The starting design is an antibody Fv that lies across the strands of a putative adhesin from Actinomycetes and reaches the acidic loops beside them.

Target sequence: MRSDDGSVTAKGFAEPLEVRSADGAVRVGDTTGPLELHTDDASVRALGVASRSVRVSTQDGSVTLELGVVPDLVESRSDDGSISIGLPRDTSYRIETGSDDGSVDVSVPRDEGSAHVVTAHTQDGSVTVRNVD

Starting design: VH: EVQLQQSGPELVRPGASMKISCKASGYTFTSSQMNWVKQSHGKNLEWIGLIKPRNGATSYNQKFKGKATLTVDKSSSTAYMELLSLTSEDSAVYYCARLVYGFVFETYFDYWGQGTTLTVSS VL: QAVVTQESALTTSPGETVTLTCRSSTGAVTIGNYANWVQEKPDHLFTGLIGGTSYRIPGVPARFSGSLIGDKAALTITGAQTEDEAIYFCALQYKKQWVFGGGTKLTVL

Structure prediction before any mutation:
Amino acid sequence: MRSDDGSVTAKGFAEPLEVRSADGAVRVGDTTGPLELHTDDASVRALGVASRSVRVSTQDGSVTLELGVVPDLVESRSDDGSISIGLPRDTSYRIETGSDDGSVDVSVPRDEGSAHVVTAHTQDGSVTVRNVD
Amino acid sequence: EVQLQQSGPELVRPGASMKISCKASGYTFTSSQMNWVKQSHGKNLEWIGLIKPRNGATSYNQKFKGKATLTVDKSSSTAYMELLSLTSEDSAVYYCARLVYGFVFETYFDYWGQGTTLTVSS
Amino acid sequence: QAVVTQESALTTSPGETVTLTCRSSTGAVTIGNYANWVQEKPDHLFTGLIGGTSYRIPGVPARFSGSLIGDKAALTITGAQTEDEAIYFCALQYKKQWVFGGGTKLTVL
Repeated sequence: MRSDDGSVTAKGFAEPLEVRSADGAVRVGDTTGPLELHTDDASVRALGVASRSVRVSTQDGSVTLELGVVPDLVESRSDDGSISIGLPRDTSYRIETGSDDGSVDVSVPRDEGSAHVVTAHTQDGSVTVRNVD
Repeated sequence: EVQLQQSGPELVRPGASMKISCKASGYTFTSSQMNWVKQSHGKNLEWIGLIKPRNGATSYNQKFKGKATLTVDKSSSTAYMELLSLTSEDSAVYYCARLVYGFVFETYFDYWGQGTTLTVSS
Repeated sequence: QAVVTQESALTTSPGETVTLTCRSSTGAVTIGNYANWVQEKPDHLFTGLIGGTSYRIPGVPARFSGSLIGDKAALTITGAQTEDEAIYFCALQYKKQWVFGGGTKLTVL
């Protein structure tokens, strides 16, 4: 799916899903297949995500992800926006996070040997990785 | 096949301005970023800035603000860098380079132009 | 301003494994610096090899790999070949700015 100026909303995809938007907000939910989300300047919200692989890139927008299943891979990137990632409880994660000018708050259990890899980087925004119910 | 073809070598006088072109082919010009790099003394590389062909947005190394101006012409898939108020310190080889801005691990410079030699004569 | 430091020169032999390093003056190199490796061959021929720390750009030979080793980014050439004789630059991103290292001249004898 592609949009230059319009928002993109996608729900309930079981197949691999790639969404690209230049300036419109991206909202995704209830997916189970691999998920790849790109925008240049807009924010991404992906809630109720049951995908085991999620990759998100924006330059100036913020990223909000809430995972309903334990993922194998989460990659999230922004330059200017904040990144918020909600992960299932009762497991541990291999976490790679950073921000140049913002705070980083990781409150999930961490294990460098975990098969559940979560990467989140921004430049100017904050990064929050937390458990959700 | 991706190619970045730059304009030829230039010999200019101090105080002049000049414009280097970089014609892109073999890919969708608006899908990536175009970066400009200065190579001094045959080795040292300095990043000058970038332009996003999609919307013309630019970002500059502070050192080159006021020296370089980046533009694009989408209809000809050509990026331009104009250098102002030239001095002998501007003598160098200048490159355009494509940056793919993707996911964290898929962010890379891949294709470079052949270089444009600028000589500012005294 | 950040300074990116590389070995000025390294010598290897065909078939050997060699590792080039890329150090940041600001601290440990992380994935957030999006480390890139670029090869310069004679007559100003630049080619990207690695981006985002470890991503091998399509078409780049499998003997090239990127990683983080300790506090540095690293380019490893496993089984160096004579055509690998070149200058290798790393580039790190800081606050939306790219900074190139001074380049490592690799000689393959």

Heavy CDR-H3 covers the strands around target R55 and R77, while basic residues of heavy CDR-H2 and light CDR-L3 meet aspartates in the loops. Binder residues are marked heavy or light, and numbering is sequential along each chain. All structures and binding outcomes here are computed predictions, not measurements.

## Trial 1: heavy 57 and 101

Q: How do A to G at heavy position 57 and Y to L at heavy position 101 alter recognition of the target?

A: Predicted recognition improves, and both changes are carried forward. Heavy Y101 hydrogen-bonds to target T58, R77 and D79; leucine gives up those bonds, stays against target Q59 and adds a backbone bond to target R20. Heavy 57, in CDR-H2, has no lasting contact either way, but neither change can be credited alone.

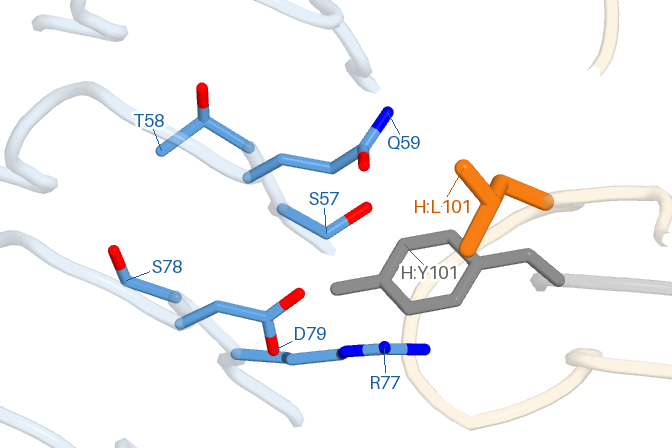
Y to L at heavy 101, old side chain gray and new orange, with target T58, Q59, R77 and D79 in blue. Dashes in these pictures mark polar contacts in a single prediction; some don't hold up in repeat predictions, and the text doesn't count them.

## Trial 2: light 31

Q: Does I to P at light position 31 affect binding?

A: It seems to: predicted binding weakens greatly. This CDR-L1 isoleucine rests against target H121, whereas proline makes no stable contact. Proline's constrained backbone may also reshape the loop.

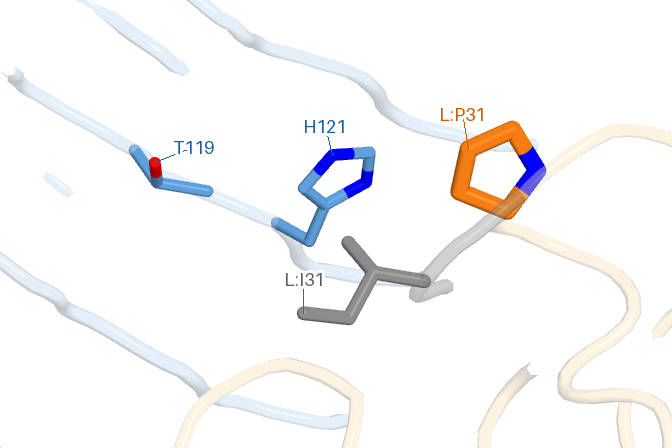
I to P at light 31, with target T119 and H121.

## Trial 3: heavy 106

Q: How does a variant with E to Q at heavy position 106 compare with the best design so far?

A: It is predicted to bind more weakly. Glutamate forms a salt bridge with target R55, which glutamine only grazes. Their sizes are similar, so the charge probably matters.

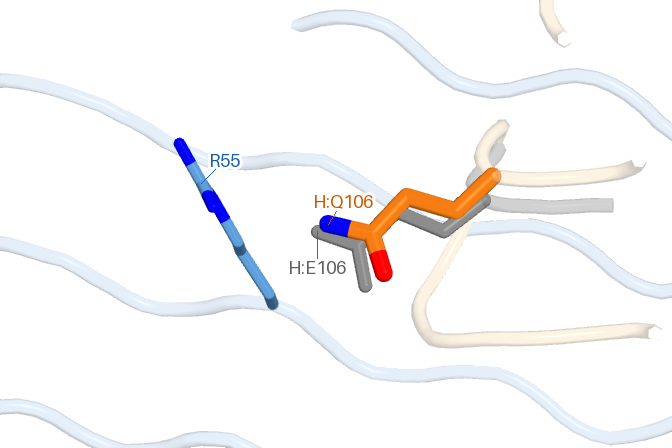
E to Q at heavy 106, with target R55.

## Trial 4: light 32

Q: What verdict would you give G to F at light position 32?

A: Favourable; predicted binding goes up, and the change is kept. Glycine hardly reaches target H121, while phenylalanine lies against target E96, T97, G98, A120 and H121. The ring appears to cover strand surface that CDR-L1 otherwise leaves open.

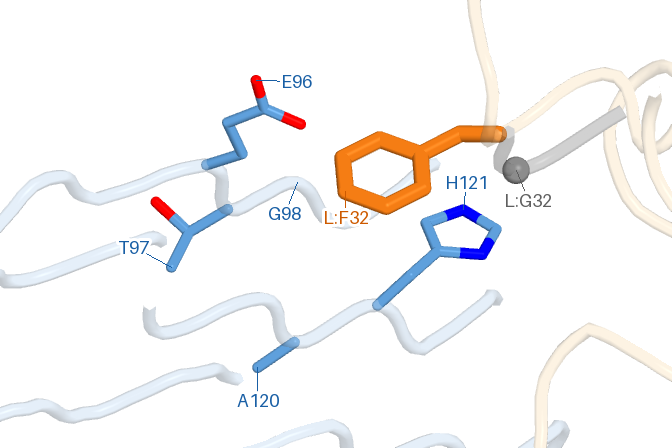
G to F at light 32, with target E96, T97, G98, A120 and H121.

## Trial 5: heavy 104 and light 34

Q: If the best design so far acquires V to N at heavy position 104 and Y to W at light position 34, which way does binding move?

A: Sharply downward, the prediction says. Heavy V104 nestles against target R55, E75 and S76, and light Y34 hydrogen-bonds to target R77 and H121. The variant cannot be placed reliably on the target, so its contacts offer no explanation.

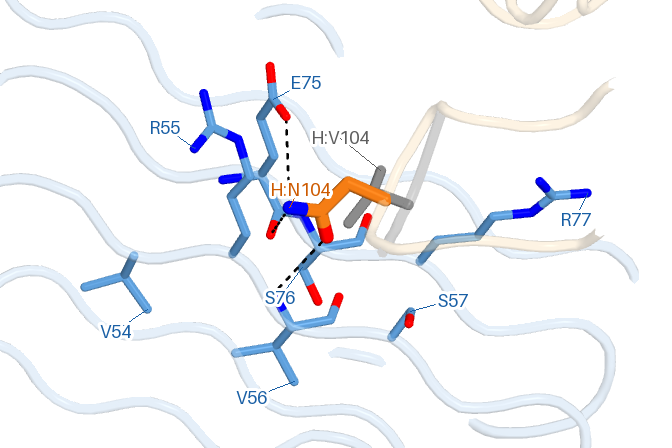
V to N at heavy 104, with target R55, S57, E75, S76 and R77.

## Trial 6: light 32 and 34

Q: Are F to Q at light position 32 and Y to R at light position 34 likely to harm binding?

A: Yes, the predicted harm is large. Both rings that touch target H121 give way to flexible polar side chains. Lost packing is a plausible cause, but the new binding arrangement is too uncertain to interpret.

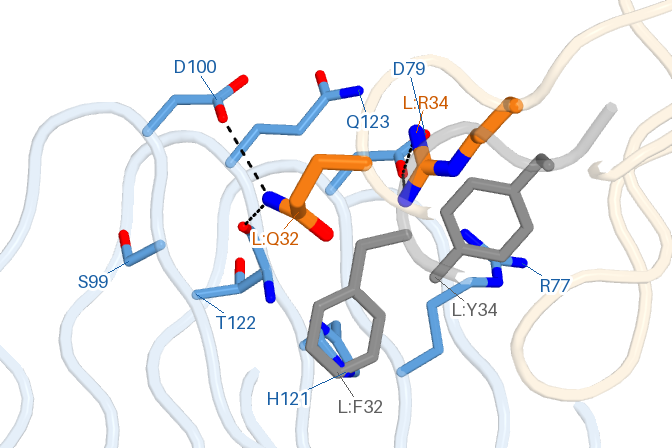
F to Q at light 32 and Y to R at light 34, with target R77, D100 and H121.

## Trial 7: heavy 30 and light 32

Q: How do T to H at heavy position 30 and F to Y at light position 32 alter recognition?

A: Predicted recognition worsens greatly. Heavy T30, in CDR-H1, has no regular target contact, while light F32 covers the patch around target G98. An added hydroxyl might fit poorly there, but with paired changes and no dependable structure, the cause stays open.

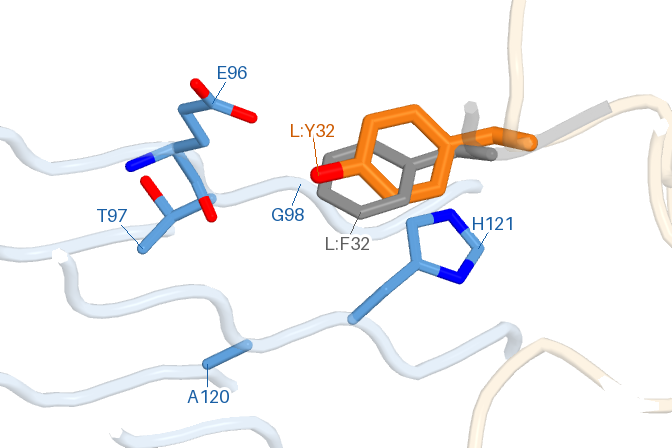
F to Y at light 32, with target E96, G98 and H121.

## Trial 8: light 32

Q: Can you tell whether F to R at light position 32 affects binding?

A: It appears to: modelled binding weakens. Arginine still touches target G98 and H121 and gains a salt bridge to D100, but leaves E96, T97 and A120. The charge pair apparently cannot replace the ring's broad coverage.

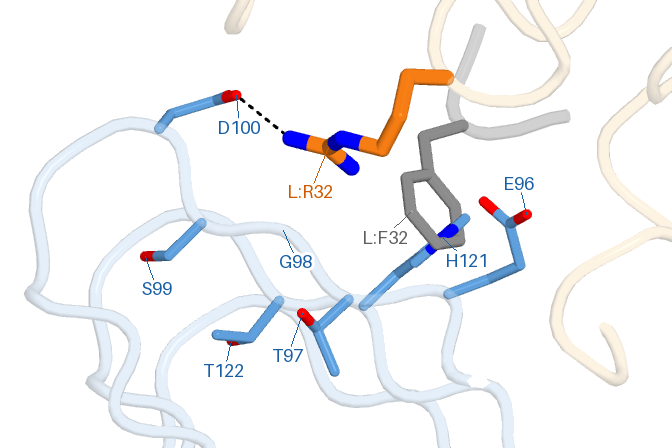
F to R at light 32, with target G98, D100 and H121.

## Trial 9: light 32

Q: With L in place of F at light position 32, how does binding compare with the best design so far?

A: It is predicted to be far weaker. Of the ring's partners, leucine retains only target H121. Hydrophobicity alone seems insufficient; reach and a flat face probably count.

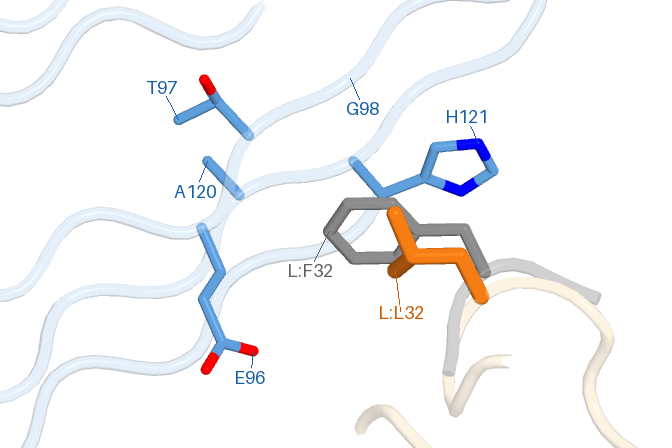
F to L at light 32, with target E96, G98 and H121.

## Trial 10: light 34

Q: What is your verdict on Y to Q at light position 34?

A: Strongly unfavourable; predicted binding drops. This CDR-L1 tyrosine both presses against and hydrogen-bonds to target R77 and H121. Glutamine may be too short and flexible to do the same, though no trustworthy placement emerges to confirm it.

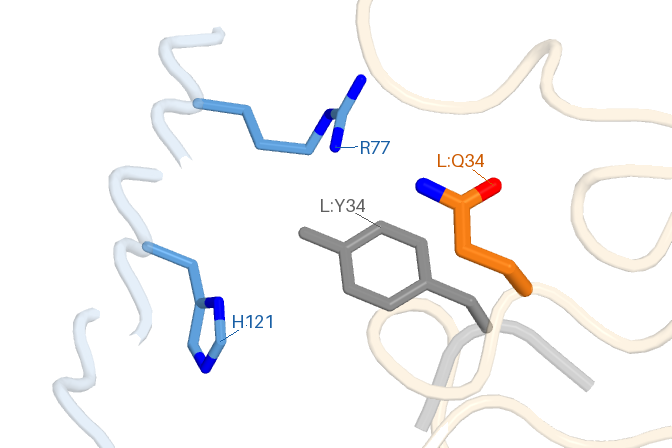
Y to Q at light 34, with target R77 and H121.

## Trial 11: light 34

Q: Suppose the best design so far takes Y to R at light position 34 alone: where does binding go?

A: Far downward, by prediction. Arginine stays against target R77 but loses tyrosine's hydrogen bonds and brings like charges together, which probably repel. Heavy T107 and light Q93 also lose their bonds to that target arginine.

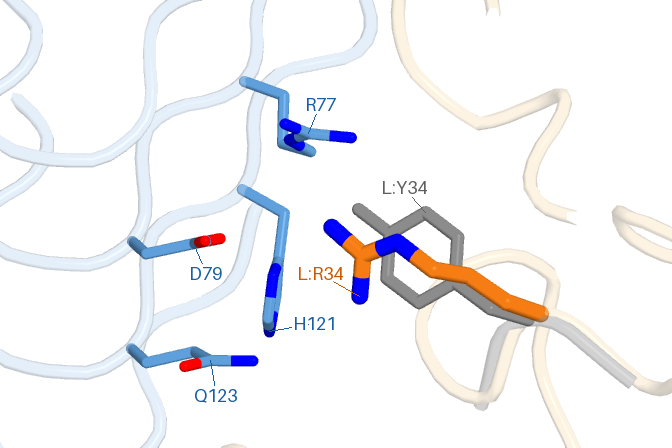
Y to R at light 34, with target R77, D79, H121 and Q123.

## Trial 12: light 34

Q: Is Y to H at light position 34 likely to be harmful?

A: Yes, binding is expected to suffer badly. Histidine keeps a ring against target R77, but loses the hydrogen bonds and the contact with target H121. The smaller ring presumably cannot reach where tyrosine's hydroxyl does.

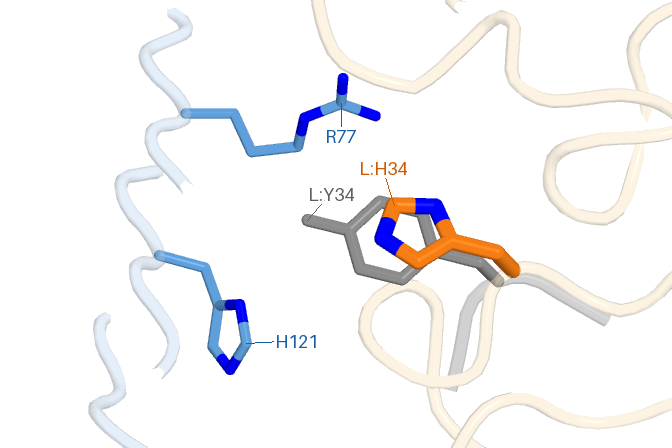
Y to H at light 34, with target R77 and H121.

## Trial 13: heavy 107 and light 34

Q: What do T to V at heavy position 107 and Y to D at light position 34 do to recognition?

A: Computed recognition worsens. Valine lacks the hydroxyl with which threonine can bond to target R77, and aspartate finds no steady partner despite its complementary charge. The contacts do not explain why this loss is milder than the others involving light 34.

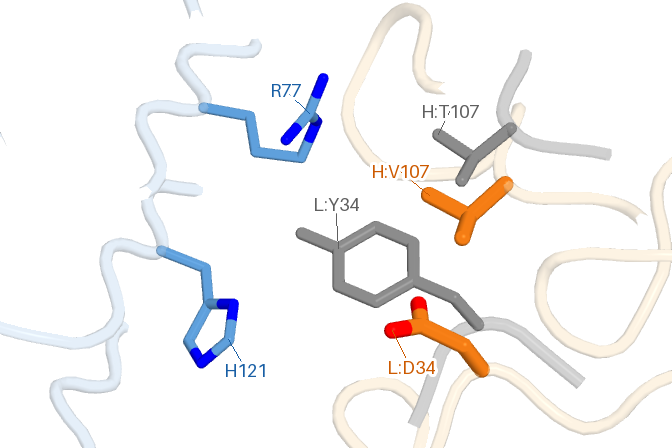
Y to D at light 34 and T to V at heavy 107, with target R77 and H121.

## Trial 14: heavy 105

Q: Does F to R at heavy position 105 affect binding?

A: It doesn't appear to: predicted binding is about the same, and the change is not kept. Phenylalanine leans on target E75, while arginine forms salt bridges with target E75 and E96. Losses elsewhere, including the bridge from heavy R54 to target D40, may offset these.

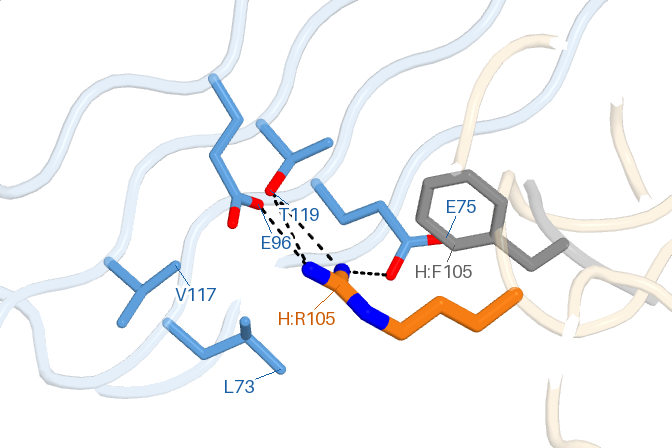
F to R at heavy 105, with target E75 and E96.

## Trial 15: heavy 102 and light 96

Q: How does a variant with G to S at heavy position 102 and K to Q at light position 96 compare with the best design so far?

A: It is predicted to bind far more weakly. Heavy G102 makes backbone hydrogen bonds to target H38 and S57, which serine merely brushes. Light K96 trades salt bridges with target D80 and D124 for glutamine's hydrogen bonds to target D80 and Q123. Either loss, or both, could be responsible.

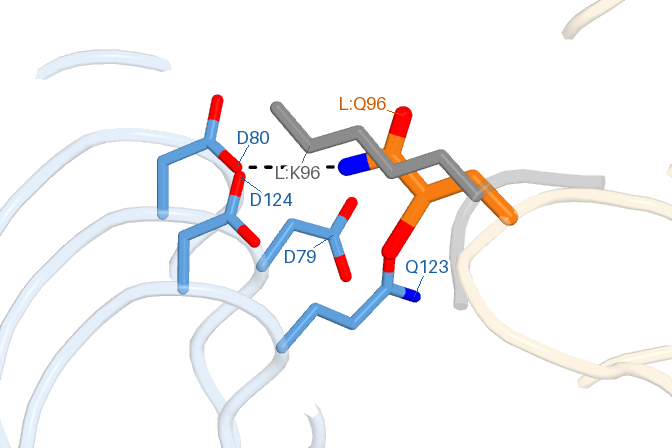
K to Q at light 96, with target D80, Q123 and D124.

## What this target wants

The overall best design comes from trial 4 and carries A to G at heavy 57, Y to L at heavy 101 and G to F at light 32. It is predicted to bind far better than the start, with moderate confidence in its interface.

Final design: VH: EVQLQQSGPELVRPGASMKISCKASGYTFTSSQMNWVKQSHGKNLEWIGLIKPRNGGTSYNQKFKGKATLTVDKSSSTAYMELLSLTSEDSAVYYCARLVLGFVFETYFDYWGQGTTLTVSS VL: QAVVTQESALTTSPGETVTLTCRSSTGAVTIFNYANWVQEKPDHLFTGLIGGTSYRIPGVPARFSGSLIGDKAALTITGAQTEDEAIYFCALQYKKQWVFGGGTKLTVL

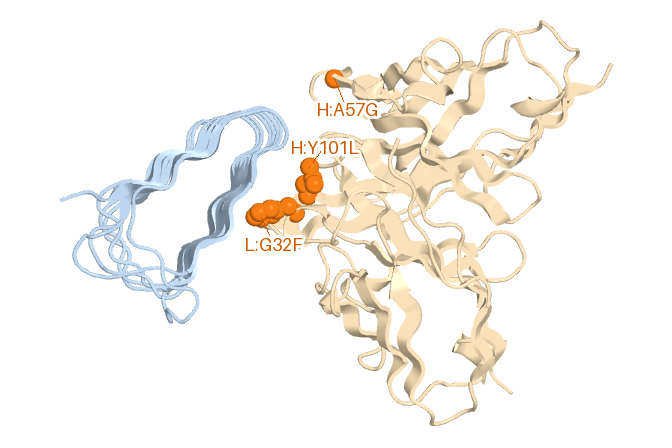
The final complex, target pale blue and binder pale orange, with side chains that differ from the start as orange spheres.

The predictions favour broad aromatic coverage from CDR-L1: phenylalanine at light 32 over target G98 and H121, and tyrosine at light 34 linking target R77 and H121. They also favour isoleucine over proline at light 31, and a negative charge at heavy 106 facing target R55. Heavy 105 accepts phenylalanine or arginine.

Less certainly, since they change only in pairs, the predictions support glycine at heavy 57 and 102, leucine at heavy 101, valine at heavy 104, threonine at heavy 107 and lysine at light 96. Heavy K52, heavy R54 and light K95 pair with the target's loop aspartates in the model, but are untested.

The changes to avoid are those that give up the ring at light 32, replace the tyrosine at light 34 or put positive charge beside target R77. A new salt bridge does not by itself improve predicted binding.